Antibody variants against the copper chaperone CopZ

The target is the copper chaperone CopZ from Actinomycetes: MAEKVTLKVLGMDCTGCEQRLGTALRRLEGVSEATADHVTGDLTLRYDPAITTRAALIERVQTAGYEVGGGSGK

The starting antibody Fv, numbered sequentially along each chain, is: VH: EVQLVQSGAEVKKPGSSVKVSCKASGYTFTGGYMHWVRQAPGQGLEWIGEIDIVYGDTKYNQKFKDRATLTVDKSTSTAYMELSSLRSEDTAVYYCARMIFLERGSVIAVWGQGTLVTVSS VL: DIQMTQSPSSVSASVGDRVTITCKASQSVGKAVAWYQQKPGKSPKLLIYKVGFLASGVPSRFSDSGSGTDFTLTISSLQPEDFATYFCQQYWTIAWTFGGGTKVEIK

Modelled complex:
């Protein structure tokens, strides 16, 4: 069963940034959709929670060179 | 201090290949992209491609996609650019480069010192 | 590919002069433009990115402006260490493209 999450990504300033981030997330097992929008900073993901986790998705964004913010609880 | 140290100058014959190395020092490969850019004598800068330094995913300038190969070796913190079927117009200084995004939105760019590749018969 | 047309190709100026360099993109690149300084025999050094964001250690006499297709780098008071070639770069798309460069020479 797929879940949907939207992460707020900092430092995404270009269409190339969207493509890199989308590719990086779609590479992960269990991710069926990854769409980044540099105007809003939104990264929208669909994933299978039996295969991967929200924490693993956030980690992949960080290893791609971006911060996840806005929703950090601060 | 973050540095990118490239291999030395090379002289090559047309039709051969060259492999330029780019070793990161002062930090380990942990994320982001390595870019390769060249500059022919008296010319501007031309992007060759990029590689995800963790997962090895590549994108190439269409002009080079059939001749360029980017790789990384994480165990040595070294990136490589190989260009095949060399011609005289491939004579250039080849650079590796990274943009590193820091907290609060500041950026540093790190460029290697450049590797002169001369292609002559 | 997005073409970056940079002008002038060279400028002769004196210490203290205001120097202005322009770049025009063949299509909109938003604010995804970077400016570099390159001295002879050296690799490029990042000055400014994202229009208005100075790289670490870059003096405040460097500034830029623009959005979309038209971009300008300004050196408000040229210093002896500012002799170099300057390049613009778009990073809007994955495929980077650079302007042809502007050589700044002291009179």
């Amino acid at each position: 069963m797929a879940e949907k999450v939207t992460l707020k990504v900092l430092g995404m300033d270009c269409t190339g940034c969207e493509q890199r981030l989308g590719t990086a997330l779609r590479r992960l097992e269990g991710v069926s959709e990854a769409t980044a929008d540099h105007v809003t900073g939104d990264l929208t993901l669909r994933y299978d929670p039996a295969i991967t986790t929200r924490a693993a998705l956030i980690e992949r964004v960080q290893t791609a060179g971006y911060e996840v913010g806005g929703g950090s609880g601060k | 201090e973050v540095q990118l140290v490239q291999s030395g100058a090379e002289v090559k014959k047309p039709g051969s290949s060259v492999k330029v190395s780019c070793k990161a020092s002062g930090y380990t490969f942990t994320g982001g992209y390595m870019h390769w850019v060249r500059q022919a004598p008296g010319q501007g800068l031309e992007w060759i491609g990029e590689i995800d330094i963790v997962y090895g995913d590549t994108k190439y300038n269409q002009k080079f996609k059939d001749r360029a190969t980017l790789t990384v070796d994480k165990s040595t913190s070294t990136a490589y650019m190989e260009l095949s079927s060399l011609r005289s117009e491939d004579t250039a200084v080849y650079y590796c480069a990274r943009m590193i995004f820091l907290e609060r939105g500041s950026v540093i760019a790190v460029w290697g010192q450049g590797t002169l590749v001369t292609v002559s018969s | 590919d997005i073409q970056m047309t940079q002008s002038p190709s060279s400028v002769s100026a004196s210490v203290g002069d205001r120097v202005t360099i322009t770049c025009k993109a063949s299509q909109s690149v938003g604010k995804a433009v970077a400016w570099y300084q390159q001295k002879p025999g050296k690799s490029p050094k990042l000055l400014i990115y994202k229009v208005g964001f100075l790289a670490s250690g870059v003096p405040s006499r460097f500034s830029d402006s623009g959005s979309g297709t038209d971009f300008t780098l300004t050196i408000s008071s040229l210093q002896p260490e500012d002799f170099a070639t300057y390049f613009c770069q778009q990073y809007w798309t994955i495929a980077w493209t650079f302007g042809g460069g502007t050589k700044v020479e002291i009179k």

All structures here are computed models, and the effects on binding are predicted from them rather than measured.

The first candidate changes VH phenylalanine 101, which only grazes CopZ Gly65, to leucine. The predicted effect on binding, judged against the starting design, is an improvement, and this candidate becomes the incumbent. The leucine rests against CopZ Gly11, while VH Tyr55 loses its packing with CopZ Arg27. A branched side chain may fit this target loop more readily than a flat ring.

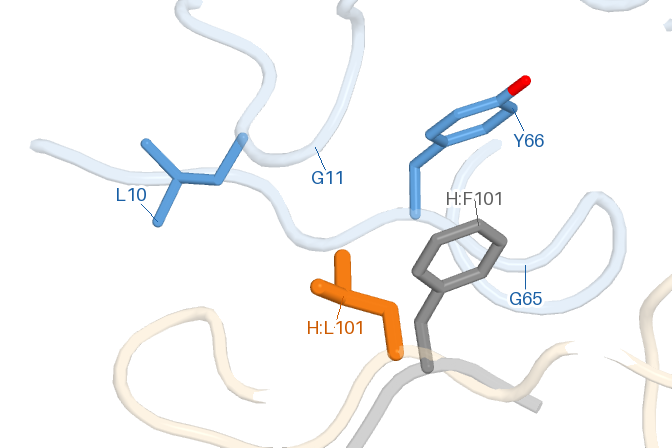
VH phenylalanine 101 (old, gray) to leucine (new, orange), with CopZ Leu10, Gly11, Gly65 and Tyr66 in blue. Throughout, dashed lines are the polar contacts of just the one model drawn; the text goes by what most predictions agree on, which may be fewer bonds.

Next comes VH glycine 32 to glutamate. The glycine shares a main-chain hydrogen bond with CopZ Thr63. What the mutation does is sharply reduce predicted binding, and the incumbent stays. The backbone bond disappears, and new contacts from VH Tyr33 and Tyr55 do not compensate. Having no side chain probably lets glycine bring the two backbones together.

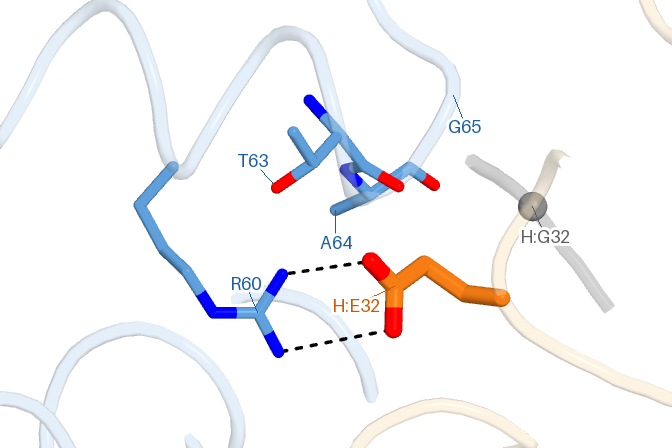
VH glycine 32 to glutamate, near CopZ Arg60, Thr63 and Ala64.

The mutation of VH aspartate 52 to glutamate lengthens an acid that forms a salt bridge with CopZ Arg60. In a word, the prediction is better, and the mutation is carried forward. The bridge persists, VH Tyr55 again lies against CopZ Arg27, and the backbone of VL Ile94 gains a hydrogen bond to CopZ Arg20. The extra methylene may let the charges pair with less strain.

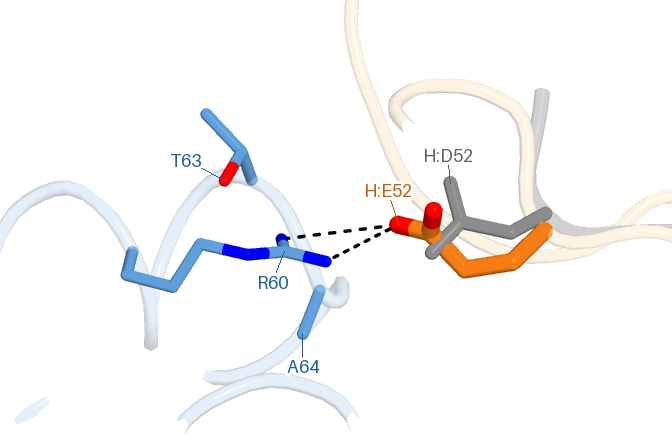
VH aspartate 52 to glutamate, with CopZ Arg60, Thr63 and Ala64.

VL alanine 32, in light contact with CopZ Asp13 and Cys14, is changed to asparagine. For this candidate, predicted binding is lower, so alanine stays. The amide forms a hydrogen bond to CopZ Asp13, but the bond from VL Ile94 to CopZ Arg20 is lost. The new polar contact may not repay the cost of shedding water.

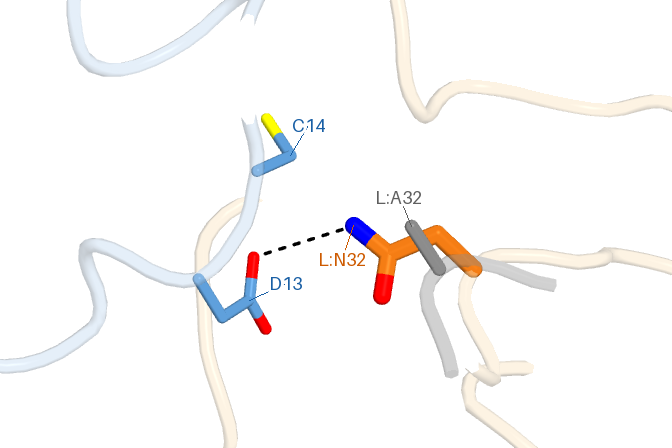
VL alanine 32 to asparagine, beside CopZ Asp13 and Cys14.

VL isoleucine 94 to tryptophan replaces a side chain nestled against Gly16, Gln19 and Arg20 on a CopZ helix. With tryptophan in place, modelled binding falls, and the incumbent holds. The tryptophan hydrogen-bonds to CopZ Gln19 and keeps the backbone bond to Arg20, but the close packing goes, as does that between VH Leu101 and CopZ Gly11. A compact aliphatic group seems to match the helix better.

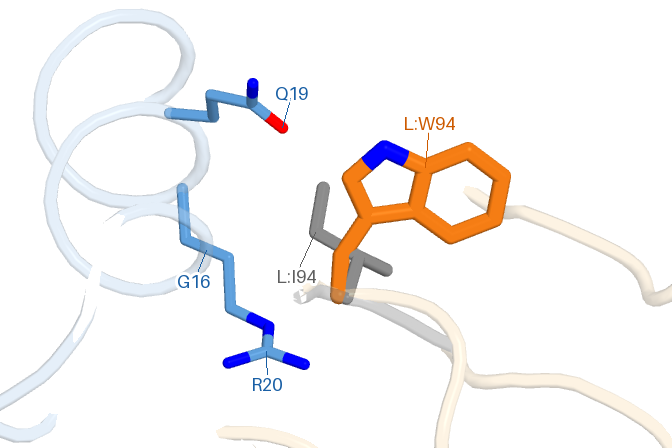
VL isoleucine 94 to tryptophan, with CopZ Gly16, Gln19 and Arg20.

Another candidate combines VH threonine 30 to serine with VH valine 54 to aspartate. Both original residues brush CopZ Thr63, and the valine also brushes Arg60. The computed effect on binding is a reduction, and neither is kept. The serine has no lasting contact, the aspartate forms no bridge to CopZ Arg60, and VH Tyr55 loses its packing with CopZ Arg27. An unpaired acid near VH Glu52 could be unfavorable, but the mutations cannot be judged separately.

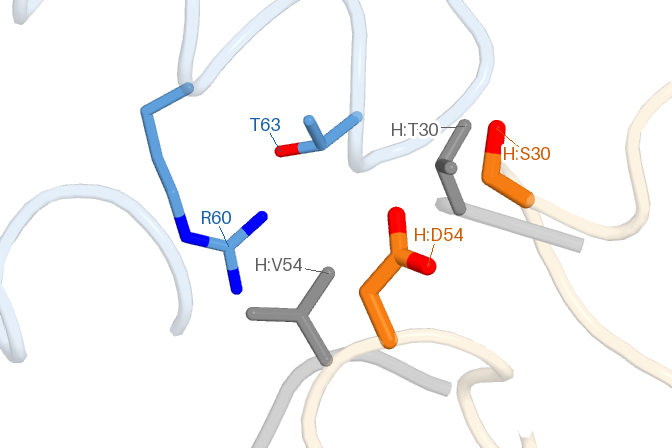
VH valine 54 to aspartate and threonine 30 to serine, near CopZ Arg60 and Thr63.

VH aspartate 57 to tryptophan is paired with VH leucine 101 to glutamine. The aspartate lies against CopZ Arg27 in a salt bridge, and the leucine contacts CopZ Leu10 and Gly11. What the pair does is weaken predicted binding, so it is set aside. The tryptophan spreads over CopZ Ala24, Arg27 and Arg60, while the glutamine only skims the target loops. The salt bridges from VH positions 52 and 57 both vanish, which plausibly outweighs the added surface.

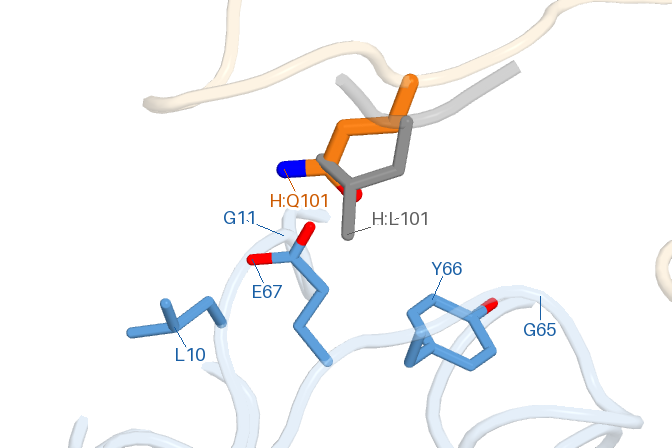
VH leucine 101 to glutamine, with CopZ Leu10, Gly11 and Gly65.

VH aspartate 57 to tryptophan returns, now with VH histidine 35 to aspartate, at a position in faint contact with CopZ Arg20. In short, the prediction is far worse, and the incumbent remains. The tryptophan covers the same patch, again without the bridge to CopZ Arg27, and the new aspartate finds no stable target partner. CopZ Arg20 also loses packing from VH Glu50 and its bond to VL Ile94. Disturbing both arginines may explain the size of the drop.

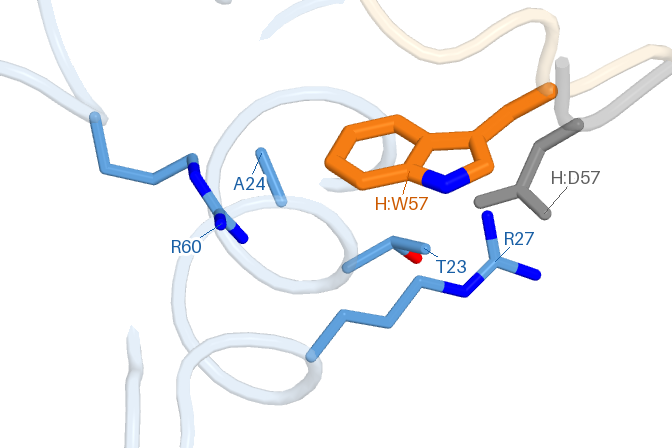
VH aspartate 57 to tryptophan, with CopZ Ala24, Arg27 and Arg60.

VL tryptophan 92 to tyrosine accompanies VH glutamate 52 to aspartate, which shortens the partner of CopZ Arg60. The tryptophan lies against CopZ Cys14, Thr15 and His38, and its backbone bonds to Thr15 and Gly16. For this pair, expected binding is lower, and both are dropped. All those contacts survive, and the tyrosine adds a hydrogen bond to CopZ His38, so the contacts do not explain the loss. Aspartate has already ranked below glutamate here, so the tyrosine need not be at fault.

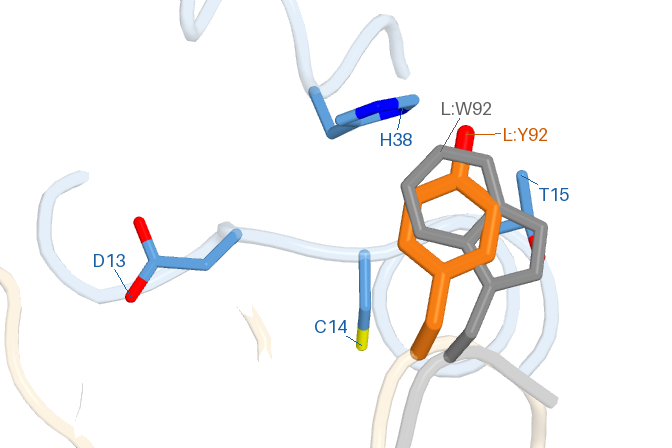
VL tryptophan 92 to tyrosine, with CopZ Cys14, Thr15 and His38.

VH tyrosine 33 to glutamine comes with VH tyrosine 55 to tryptophan. The first tyrosine rests on CopZ Arg20 and bonds to its backbone, and the second rests on CopZ Arg27. With both mutations in place, predicted binding stays about level, and the incumbent is retained. The glutamine still meets CopZ Arg20 but bonds to the backbone of Ala64, while the tryptophan contacts CopZ Leu28 and Arg60 and bonds to Thr63. These gains appear to offset losses around the target's Arg20 and Arg27.

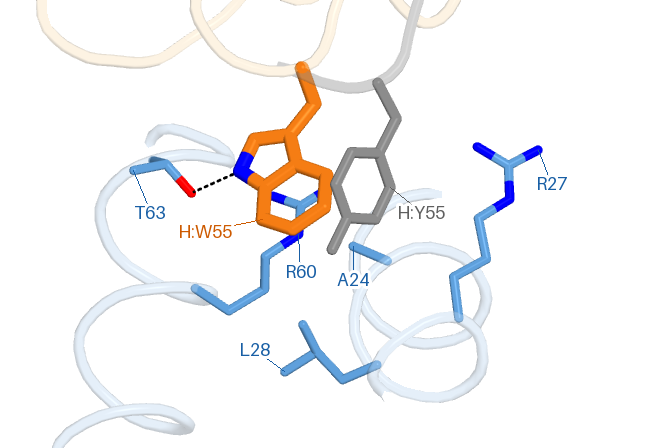
VH tyrosine 55 to tryptophan, among CopZ Arg27, Leu28, Arg60 and Thr63.

The next candidate carries VH serine 106 to valine and VL tryptophan 96 to methionine. The serine has no persistent target contact, and the tryptophan just reaches CopZ Arg20. The predicted effect is an improvement, making this the new incumbent. The valine settles against CopZ Gly11 and Tyr66, while the methionine remains marginal. VH Met99 closes on CopZ Arg20, although VL Ile94 loses its bond there and VH Leu101 loosens from CopZ Gly11. Added nonpolar contact is a likely cause, though neither mutation is tested alone.

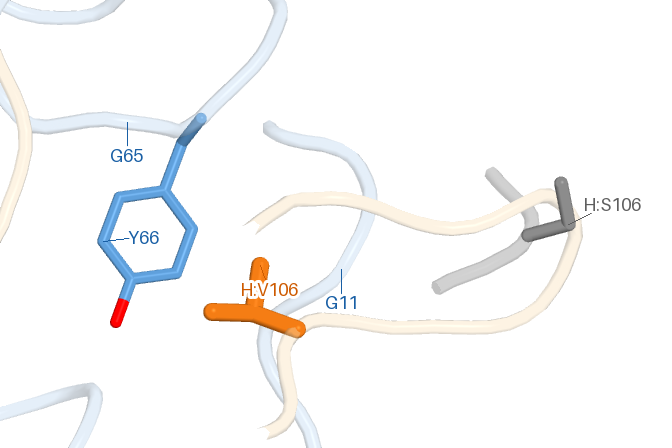
VH serine 106 to valine, with the earlier binder laid onto the new pose, beside CopZ Gly11, Gly65 and Tyr66.

VH leucine 101, now only skimming CopZ Leu10, Gly11 and Gly65 through Glu67, is changed back to phenylalanine. What this does is leave predicted binding much as it was, and leucine stays. The ring lies against CopZ Leu10, Tyr66 and Glu67. Leucine's earlier advantage seems to depend on its surroundings, perhaps because VH Val106 now covers CopZ Gly11.

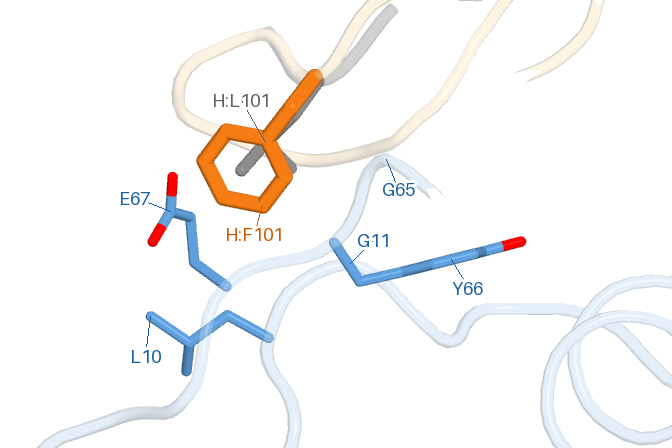
VH leucine 101 to phenylalanine, with CopZ Leu10, Gly11, Tyr66 and Glu67.

VH glutamate 52, the salt-bridge partner of CopZ Arg60, is changed to threonine. Put briefly, the prediction is much worse, and glutamate is kept. The threonine makes no sustained target contact, and VH Tyr33 and Glu50 loosen their hold on CopZ Arg20. A new hydrogen bond from VH Tyr55 to CopZ Arg60 is apparently no substitute for the charge pair.

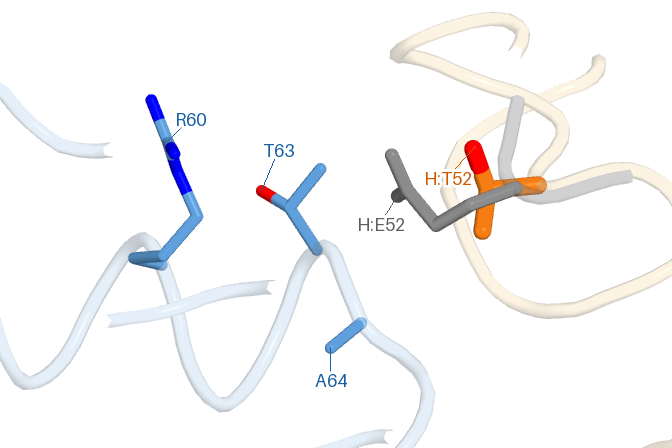
VH glutamate 52 to threonine, with CopZ Arg60, Thr63 and Ala64.

VH valine 54 to tyrosine is combined with VL lysine 50 to tyrosine. The valine sits against CopZ Arg60, and the lysine forms a salt bridge with CopZ Asp13. For this pair, modelled binding is roughly steady, and the incumbent stands. VH Tyr54 contacts CopZ Thr63, and VL Tyr50 stays against CopZ Asp13. VH Arg104 takes over the salt bridge, which may cushion the loss of the lysine.

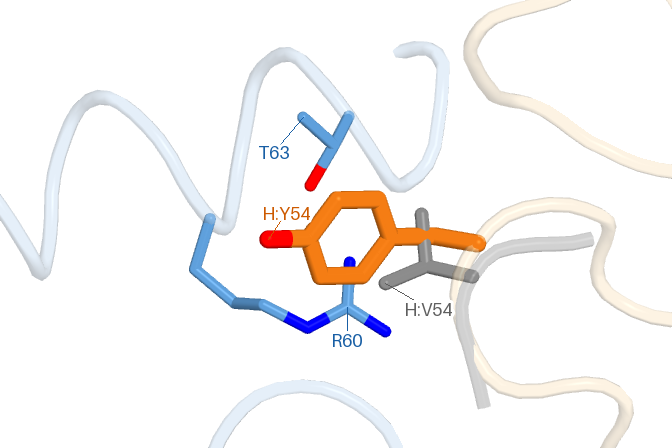
VH valine 54 to tyrosine, near CopZ Arg60 and Thr63.

VH tyrosine 55 to phenylalanine removes the hydroxyl from a residue that lies against CopZ Arg27 and Arg60 and bonds to the former through its own backbone. With phenylalanine in place, predicted binding stays about level, and the incumbent is unchanged. The same contacts persist, suggesting that the ring and backbone do the work.

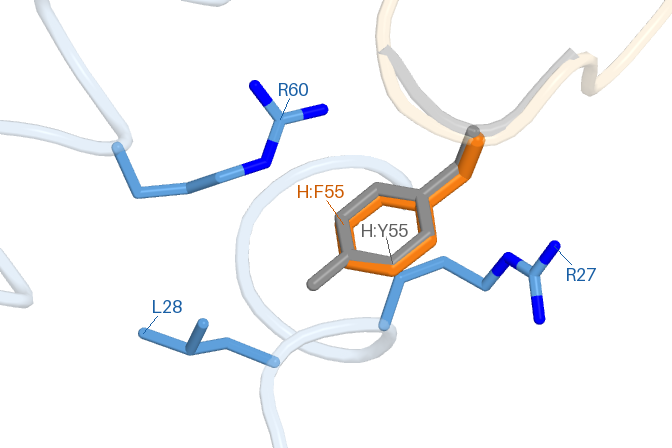
VH tyrosine 55 to phenylalanine, with CopZ Arg27, Leu28 and Arg60.

The best design overall carries VH Glu52, VH Leu101, VH Val106 and VL Met96. It ranks far above the start in predicted binding, and its interface is modelled with confidence.

Its sequence is: VH: EVQLVQSGAEVKKPGSSVKVSCKASGYTFTGGYMHWVRQAPGQGLEWIGEIEIVYGDTKYNQKFKDRATLTVDKSTSTAYMELSSLRSEDTAVYYCARMILLERGVVIAVWGQGTLVTVSS VL: DIQMTQSPSSVSASVGDRVTITCKASQSVGKAVAWYQQKPGKSPKLLIYKVGFLASGVPSRFSDSGSGTDFTLTISSLQPEDFATYFCQQYWTIAMTFGGGTKVEIK

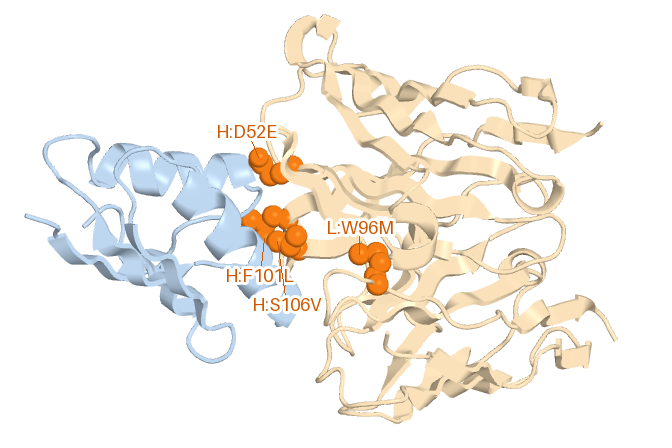
The final complex, with CopZ pale blue, the antibody pale orange and the side chains that differ from the start as orange spheres.

The predictions favor a binder that meets the helical arginines of CopZ with acids: VH Glu50 for Arg20, VH Asp57 for Arg27, and glutamate in preference to aspartate at VH 52 for Arg60. Aromatic rings at VH 33 and 55 flank these pairs and tolerate some change. VH Gly32 and VL Trp92 supply backbone hydrogen bonds, VL Ile94 fits the helix, and a basic side chain answers CopZ Asp13. Nonpolar residues at VH 101 and 106 appear to suit the target loops around Gly11 and Tyr66.

The models weigh most clearly against replacing the acid at VH 52 with threonine or the glycine at VH 32 with glutamate. They also disfavor tryptophan at VL 94, asparagine at VL 32 and, on the evidence of paired mutations only, tryptophan at VH 57 and extra acids at VH 35 or 54. On this surface, an added hydrogen bond is no assurance of better predicted binding when an existing salt bridge or close fit is lost.